Side-chain changes in a minibinder for ribosomal silencing factor RsfS

The target was ribosomal silencing factor RsfS from Bacillota.

Target sequence: MTPKEIALTAAAALDSKKGGDIKVLEITDLTTLVDYFVIATGTSNTQISALCGAVEEKLTAQGEEPLHREGYRDGTWVLLDYGSVAIHVFSEEAREFYSLERLWSDGKEVDLTGVLTKE

Starting binder sequence: SIIEIQKEQARELYDEVARGFKRKVSKIAKKKKALKKLKRALNKLKKILEKAESGPATEKALKNLVQSLLLLAIAIGRAAM

Backbone model:
């Protein structure tokens, strides 16, 4: 899969489990480490786990496996690292605290029209 | 203020990244070049944070610091695979 395809597939998986405020940022011009961040909010540690599981299940079905995954802040922030795409699932509090979309505001927000409509 | 909030963000993220590095050091130590590189990077960002905490800092400098810490966290995790 291309990096963009991985990012959009992850966004759709997050949406399928009611992930909050899903955003995809293209940061290729800002760093060589990753091309895309995918960011979503879970309402509890249980939903954060379910959101991450949905992403992994959908990407594994497409033949993509993560390089690694990390839990920070006792599971209120989870990172799924797919190499060219890094997926961040936060609690609302952790998301507001780190404000990744503000930090990377010089990146390009990817249009998710048609991706998040559950069609 | 926005600057003081950004200093808190940077400190909290540095502490998370440093804690994560410490937990992974035995796995990373199998790759001696990677360990040395990551340790130097973490020490560099620590010094930048300490300078920002002890004096004036700009919003742009603190943004760059937190961005660098986020990227370093990813690099540390990859090195520990």
């Amino acid at each position: 899969m291309t990096p963009k395809e991985i990012a959009l597939t992850a966004a759709a998986a997050l949406d399928s489990k009611k992930g909050g405020d899903i955003k995809v940022l293209e940061i290729t011009d800002l760093t060589t480490l990753v091309d895309y961040f995918v960011i979503a909010t879970g309402t509890s540690n249980t939903q954060i786990s379910a959101l991450c599981g949905a992403v992994e299940e959908k990407l594994t079905a497409q033949g993509e496996e993560p390089l690694h995954r990390e839990g920070y802040r006792d599971g209120t922030w989870v990172l799924l690292d797919y190499g060219s795409v890094a997926i961040h699932v936060f609690s609302e509090e952790a998301r507001e605290f780190y404000s990744l979309e503000r930090l990377w505001s010089d990146g390009k927000e990817v249009d998710l029209t048609g991706v998040l409509t559950k069609e | 203020s926005i600057i003081e909030i950004q200093k808190e963000q940077a400190r909290e993220l540095y502490d998370e990244v440093a804690r994560g590095f410490k937990r992974k050091v035995s796995k990373i130590a199998k790759k001696k070049k990677a360990l040395k590189k990551l340790k130097r990077a973490l020490n560099k960002l620590k010094k930048i944070l300490e300078k920002a905490e002890s004096g004036p800092a700009t919003e742009k400098a603190l943004k760059n610091l937190v961005q660098s810490l986020l990227l370093l966290a990813i690099a540390i995790g990859r090195a520990a695979m």

Every structure and binding effect described here was computed, and none was measured.

The first mutant, I74H, replaced an isoleucine on the binder's third helix that rested against target L33. The predicted verdict on binding was unfavorable, so the starting design remained the incumbent, the best design so far. The histidine could not be placed reliably, but a polar ring probably suited this greasy spot less well than isoleucine.

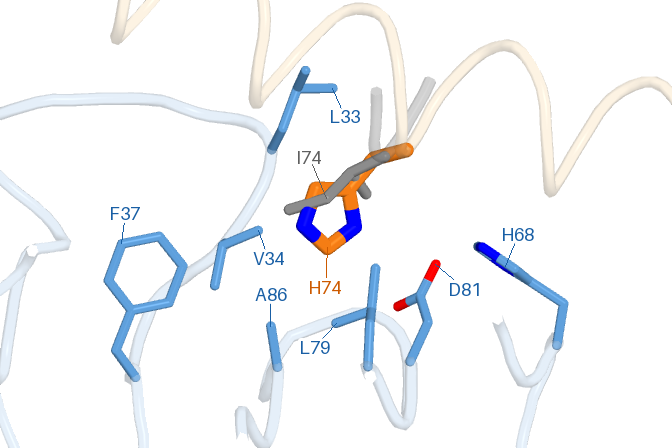
I74H near target L33, V34, F37 and L79, with the old side chain in gray, the new one in orange and target residues in blue. Each close-up shows one of several predicted models, with close polar atoms joined by dashes; the text follows the consensus of the predictions, so the two can differ.

A75W changed the next residue along, an alanine that only grazed target L33. It left the design an about equally good binder in the prediction and was not kept. Tryptophan also just grazed L33, suggesting that its extra bulk found little to rest on.

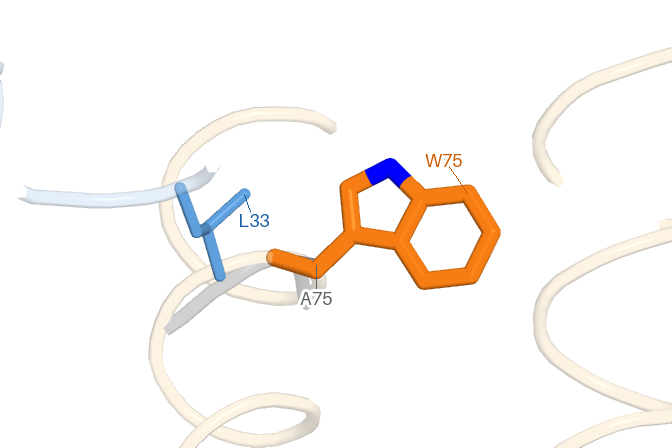
A75W beside target L33.

M81Q swapped the binder's last residue, a loop methionine lying against target L67. Compared with the incumbent, its computed binding was better, and the change was carried forward. Glutamine kept L67 and added target H68, while binder E16 gained contact with target Y72. A polar side chain of similar length may have suited the chain's end while preserving the packing.

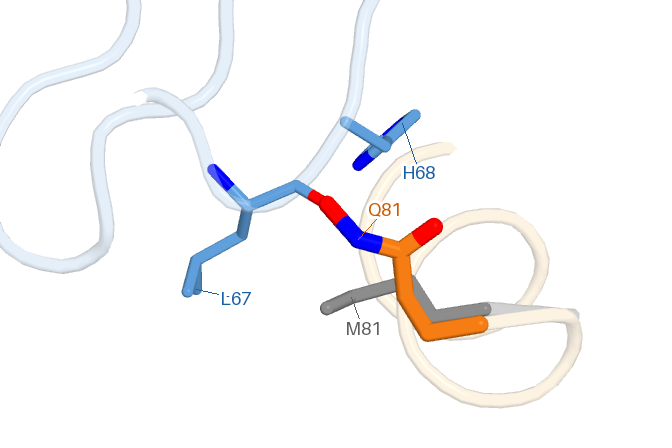
M81Q with target L67 and H68.

Q9V altered a first-helix glutamine that touched target F97 and hydrogen-bonded to its backbone. Following the change, the modelled complex showed essentially unchanged binding, and Q9 stayed. Valine met target F97 and Y98 but could not make the hydrogen bond, and binder I74 and R78 lost their packing against target L33. The gains and losses may have cancelled.

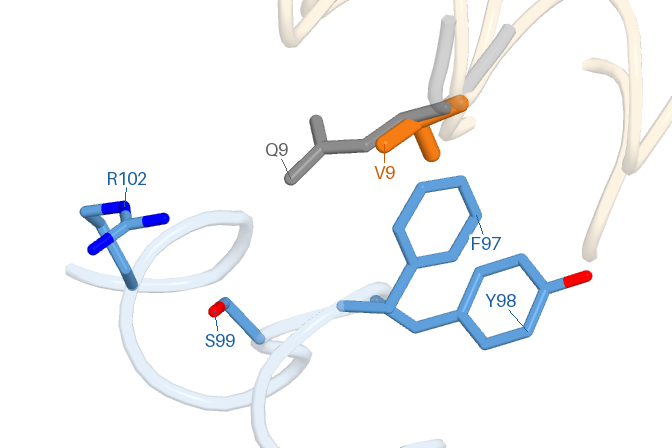
Q9V among target F97, Y98, S99 and R102.

I74H came up again, now alongside Q81, replacing the isoleucine that leaned on target L33. The predicted interaction suffered badly, and the mutant was dropped. Again no dependable structure emerged, so contacts could not explain why the penalty was larger this time.

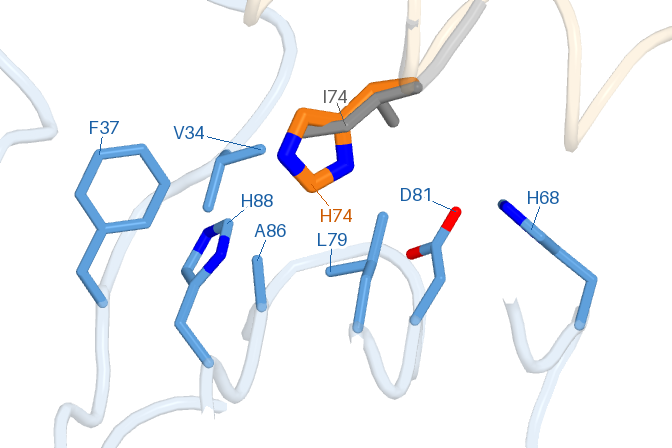
I74H with target V34, F37, L79 and H88.

G77Q/R78V changed two neighbors on the third helix. The glycine had brushed target H68, while the arginine had touched target L33, L67 and G83, hydrogen-bonded to the backbones of L33 and G83, and formed a salt bridge with target D81. The computed verdict was strongly unfavorable, and neither change was kept. The mutant's placement was uncertain. Valine cannot reproduce arginine's polar bonds, a plausible cost, but the glutamine could also have contributed.

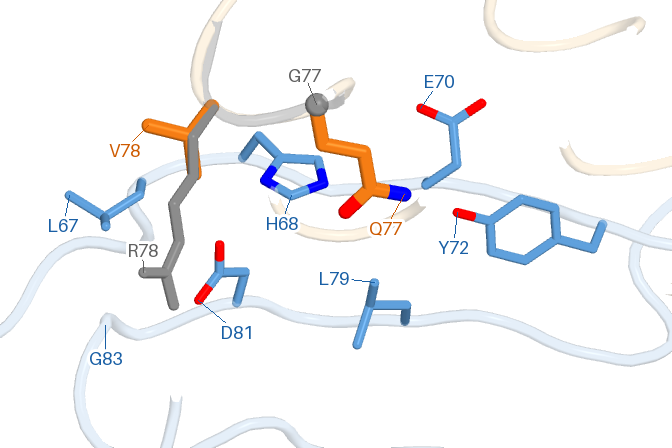
G77Q/R78V laid onto the earlier design's pose, near target L67, H68, D81 and G83.

G77L changed only that glycine, with its faint contact to target H68. It left the design a weaker predicted binder, so G77 stayed. No trustworthy arrangement was found for the leucine. The helix may pass too close to the target here for a large side chain, which would also fit the glutamine mutant.

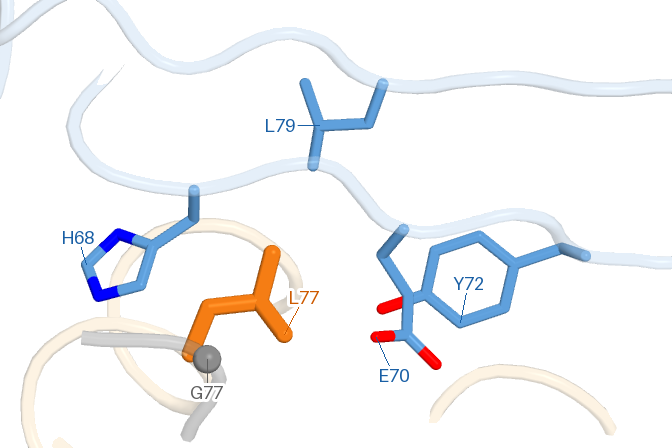
G77L with target H68, E70, Y72 and L79.

E16P replaced a first-helix glutamate that lay against target Y72 and R73 and hydrogen-bonded to the latter's backbone. Set against the incumbent, its binding was predicted to be far worse, and it was discarded. Its contacts could not be assigned with confidence. Proline lacks the backbone NH that helical hydrogen bonding needs, so it may have distorted the helix.

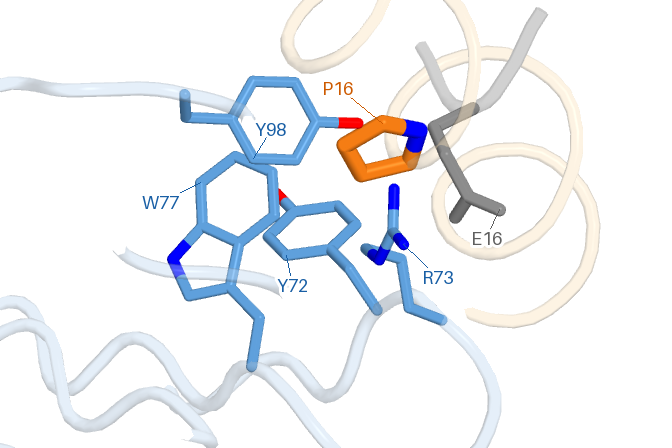
E16P laid onto the earlier design's pose, near target Y72, R73, W77 and Y98.

V66M lengthened a third-helix residue that touched target L103. Following this change, the complex showed greatly improved binding in the prediction, and the mutant became the incumbent. Methionine touched the same leucine, and binder E8 lost contact with target F97, so the contacts alone did not explain the gain. A flexible, unbranched side chain may have fitted L103 more closely, and methionine generally favors helices more than valine does.

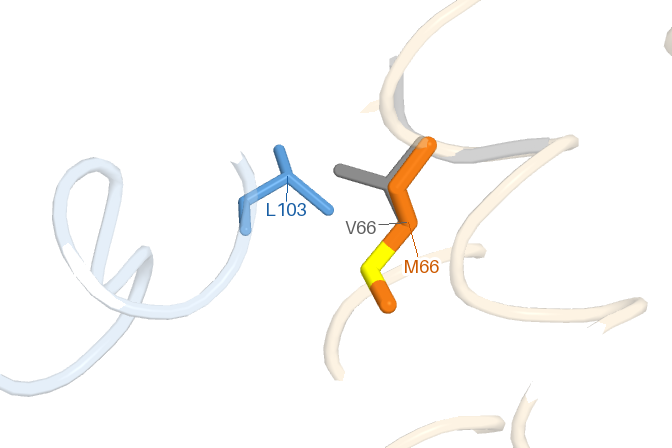
V66M beside target L103.

L70A trimmed a third-helix leucine nestled among target F37, W77, L100 and W104. The modelled interaction suffered, and the incumbent stood. Alanine retained only a glancing contact with L100, probably leaving this hydrophobic pocket underfilled.

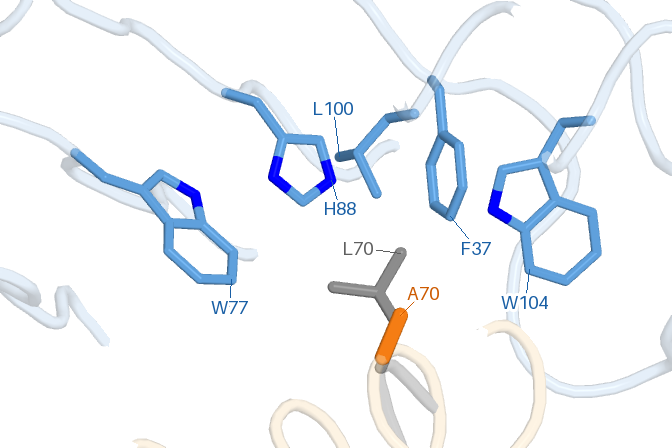
L70A among target F37, W77, L100 and W104.

K24R/L70I changed the same leucine together with a first-helix lysine that formed a salt bridge with target E70. The predicted verdict was neutral, and the pair was not adopted. Arginine kept the bridge and also lay against E70, while isoleucine reached only target W77 and W104. Binder I74 and R78 gained backbone hydrogen bonds with target H68. Both swaps conserved side-chain chemistry, which may explain the similar result.

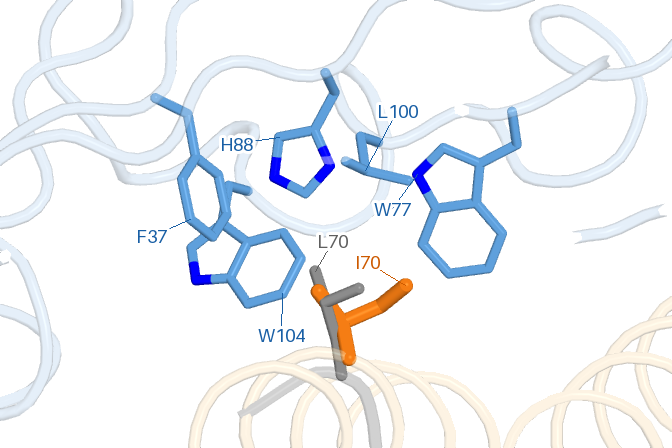
L70I among target F37, W77, L100 and W104.

E16Y/A75Y put tyrosines in place of the glutamate that engaged target Y72 and R73 and the alanine that skimmed target L33. The pair left the design a much weaker binder by computation and was rejected. Binder Y16 still touched target R73 but lost the hydrogen bond and the Y72 contact, Y75 hardly reached L33, and binder E12 gained a salt bridge to target R73. The earlier tolerance of tryptophan at 75 pointed toward position 16 as the problem, though neither tyrosine was tested alone.

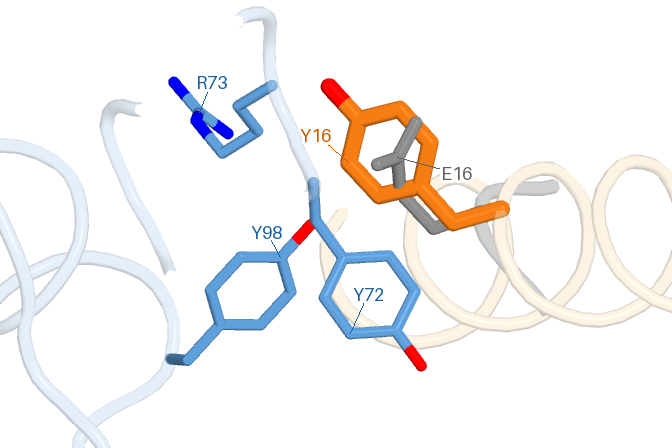
E16Y with target Y72, R73 and Y98.

G20I/L70V enlarged a first-helix glycine that had no consistent target contact and shortened the leucine sitting among target F37, W77, L100 and W104. Against the incumbent, its predicted binding was better, and both changes were carried forward. Isoleucine reached target E70 and Y72, valine retained only W104, and binder K63 gained a hydrogen bond to target S105. New packing at 20 may have outweighed reduced packing at 70, but their effects were not separated.

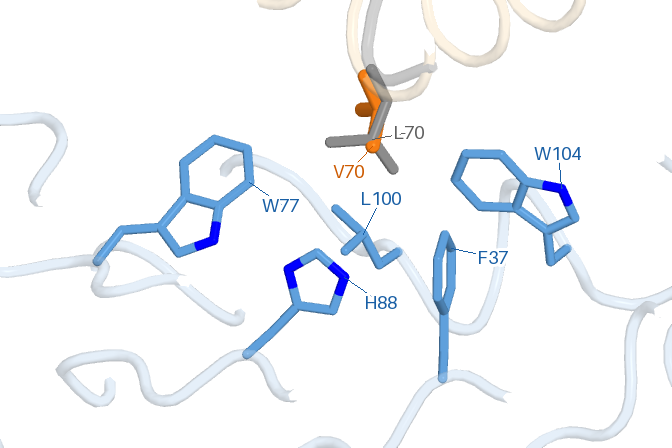
L70V among target F37, W77, L100 and W104.

A73R replaced a third-helix alanine that touched target Y72. Afterward, the modelled complex showed about the same binding, and the incumbent was retained. Arginine lay along target E70 and W77 and hydrogen-bonded to both backbones. Binder V70 picked up target L100 and binder I74 picked up target L79, while binder I20 lost Y72. The cost of ordering and partly burying a long, charged side chain may have offset the new contacts.

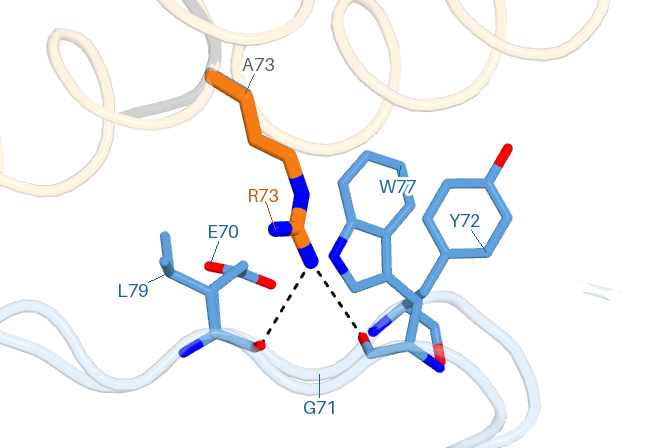
A73R near target E70, Y72, W77 and L79.

M66W exchanged the methionine resting on target L103 for tryptophan. The predicted interaction suffered severely, so M66 stayed. Tryptophan touched target Y98 as well as L103, but binder Q67 lost its packing against L103. The rigid ring probably crowded a site where methionine could adapt.

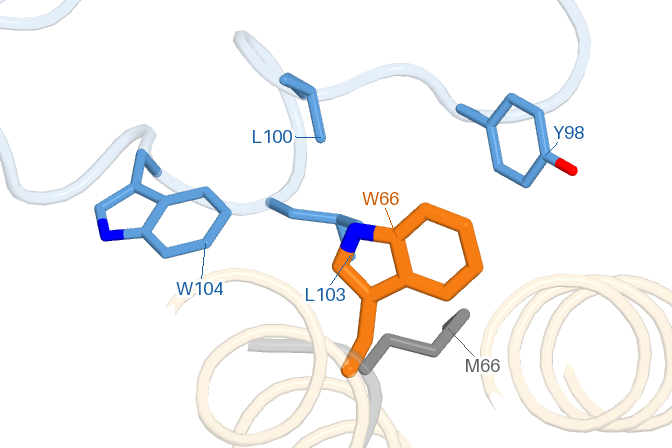
M66W with target Y98, L100, L103 and W104.

K24N/I74Y replaced the lysine paired with target E70 and the isoleucine against target L33. The computed verdict was heavily unfavorable, and both were dropped. Asparagine lost the salt bridge and scarcely reached E70. Tyrosine extended to target V34, F37, L79, A86 and H88, hydrogen-bonding to the last. Meanwhile binder R78 lost packing against target L33 and D81, and binder K63 lost its bond to target S105. The missing charge, a ring wedged into the interface, or both could have been responsible.

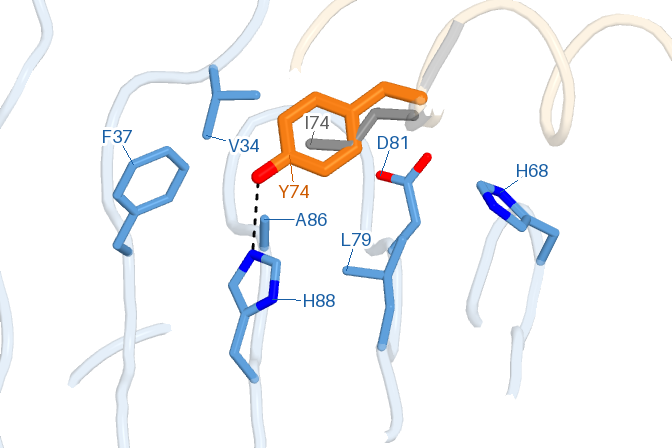
I74Y among target V34, F37, L79, A86 and H88.

Q9L/R78H changed the glutamine bonded to the backbone of target F97 and the arginine bonded to target L33, D81 and G83. It left the design a far weaker predicted binder and was not kept. Leucine touched target F97 and Y98. Histidine kept much of the packing but lost the backbone bonds and traded the D81 salt bridge for a hydrogen bond. Binder A75 gained contact with L33, while binder E16 lost its bond to target R73 and binder Q81 lost target H68. Since valine had been tolerated at 9, losing the arginine seemed the likelier cause.

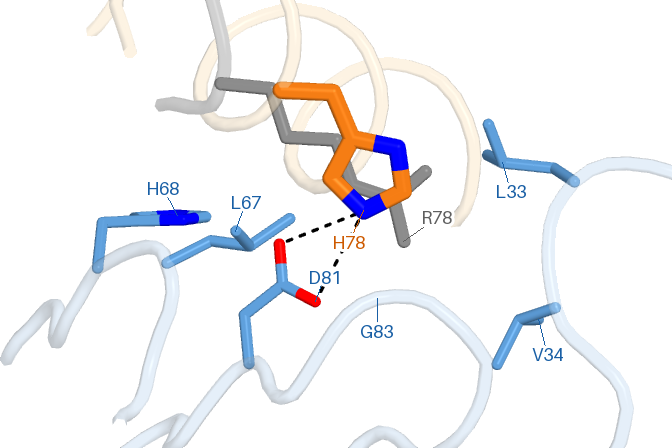
R78H with target L33, L67, D81 and G83.

E16M/A73R replaced two residues that touched target Y72, the glutamate also hydrogen-bonding to the backbone of target R73. Compared with the incumbent, its modelled binding was better, and both changes were kept. Methionine settled against target W77 and Y98, and the new arginine lay along target E70 and W77, bonding to the latter's backbone. Binder I74 gained target L79, binder I20 lost Y72, and binder R23 came near the like-charged target R73. Because A73R alone had been neutral on the same incumbent, methionine's fit against the aromatic rings probably supplied the gain, perhaps with help from the arginine.

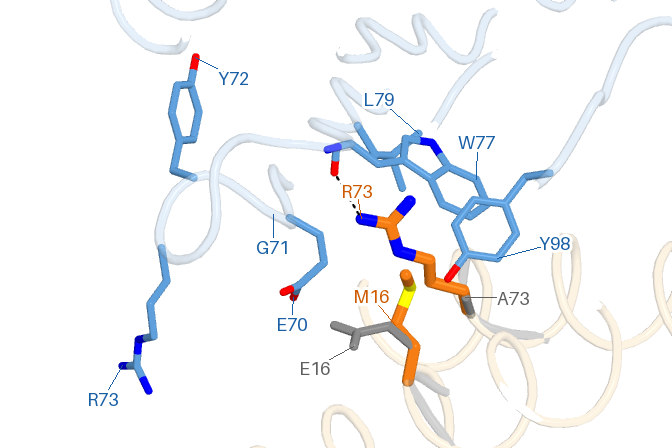
E16M/A73R near target E70, Y72, R73, W77 and Y98.

That mutant was the best design overall. It carried E16M/G20I/V66M/L70V/A73R/M81Q and was predicted to bind far better than the start, with a confidently modelled interface.

Final binder sequence: SIIEIQKEQARELYDMVARIFKRKVSKIAKKKKALKKLKRALNKLKKILEKAESGPATEKALKNLMQSLVLLRIAIGRAAQ

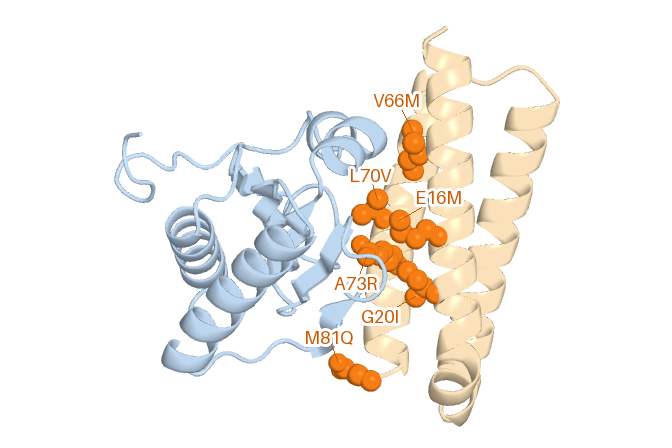
The whole final complex, with the target in pale blue, the binder in pale orange and side chains that differ from the start as orange spheres.

Against RsfS, the predictions favored medium-sized hydrophobic side chains over the target's nonpolar surface. Binder L13 and M16 covered target W77 and Y98, binder M66 met target L103, binder V70 and L71 met target W104, and binder I74 lay against target L33 and L79. Position 70 accepted isoleucine or valine in paired changes, but alanine appeared too small. Isoleucine at 20, tested only with V70, and glutamine at 81 extended the packing at the edges.

Around that core, the favored designs kept polar anchors: binder R78 for target D81 and the nearby backbone, a positive charge at binder position 24 for target E70, binder K63 for target S105 and D106, and binder Q67 for the backbone of target L103. The last two positions were never varied, while positions 9, 73 and 75 tolerated the single changes tried. The predictions argued against proline at 16, tryptophan at 66, histidine at 74 and bulk at 77 and, less directly, against tyrosine at 16 or 74 and replacing R78. Large rings sometimes touched more of the target, but the predictions preferred side chains that appeared to fit the available space.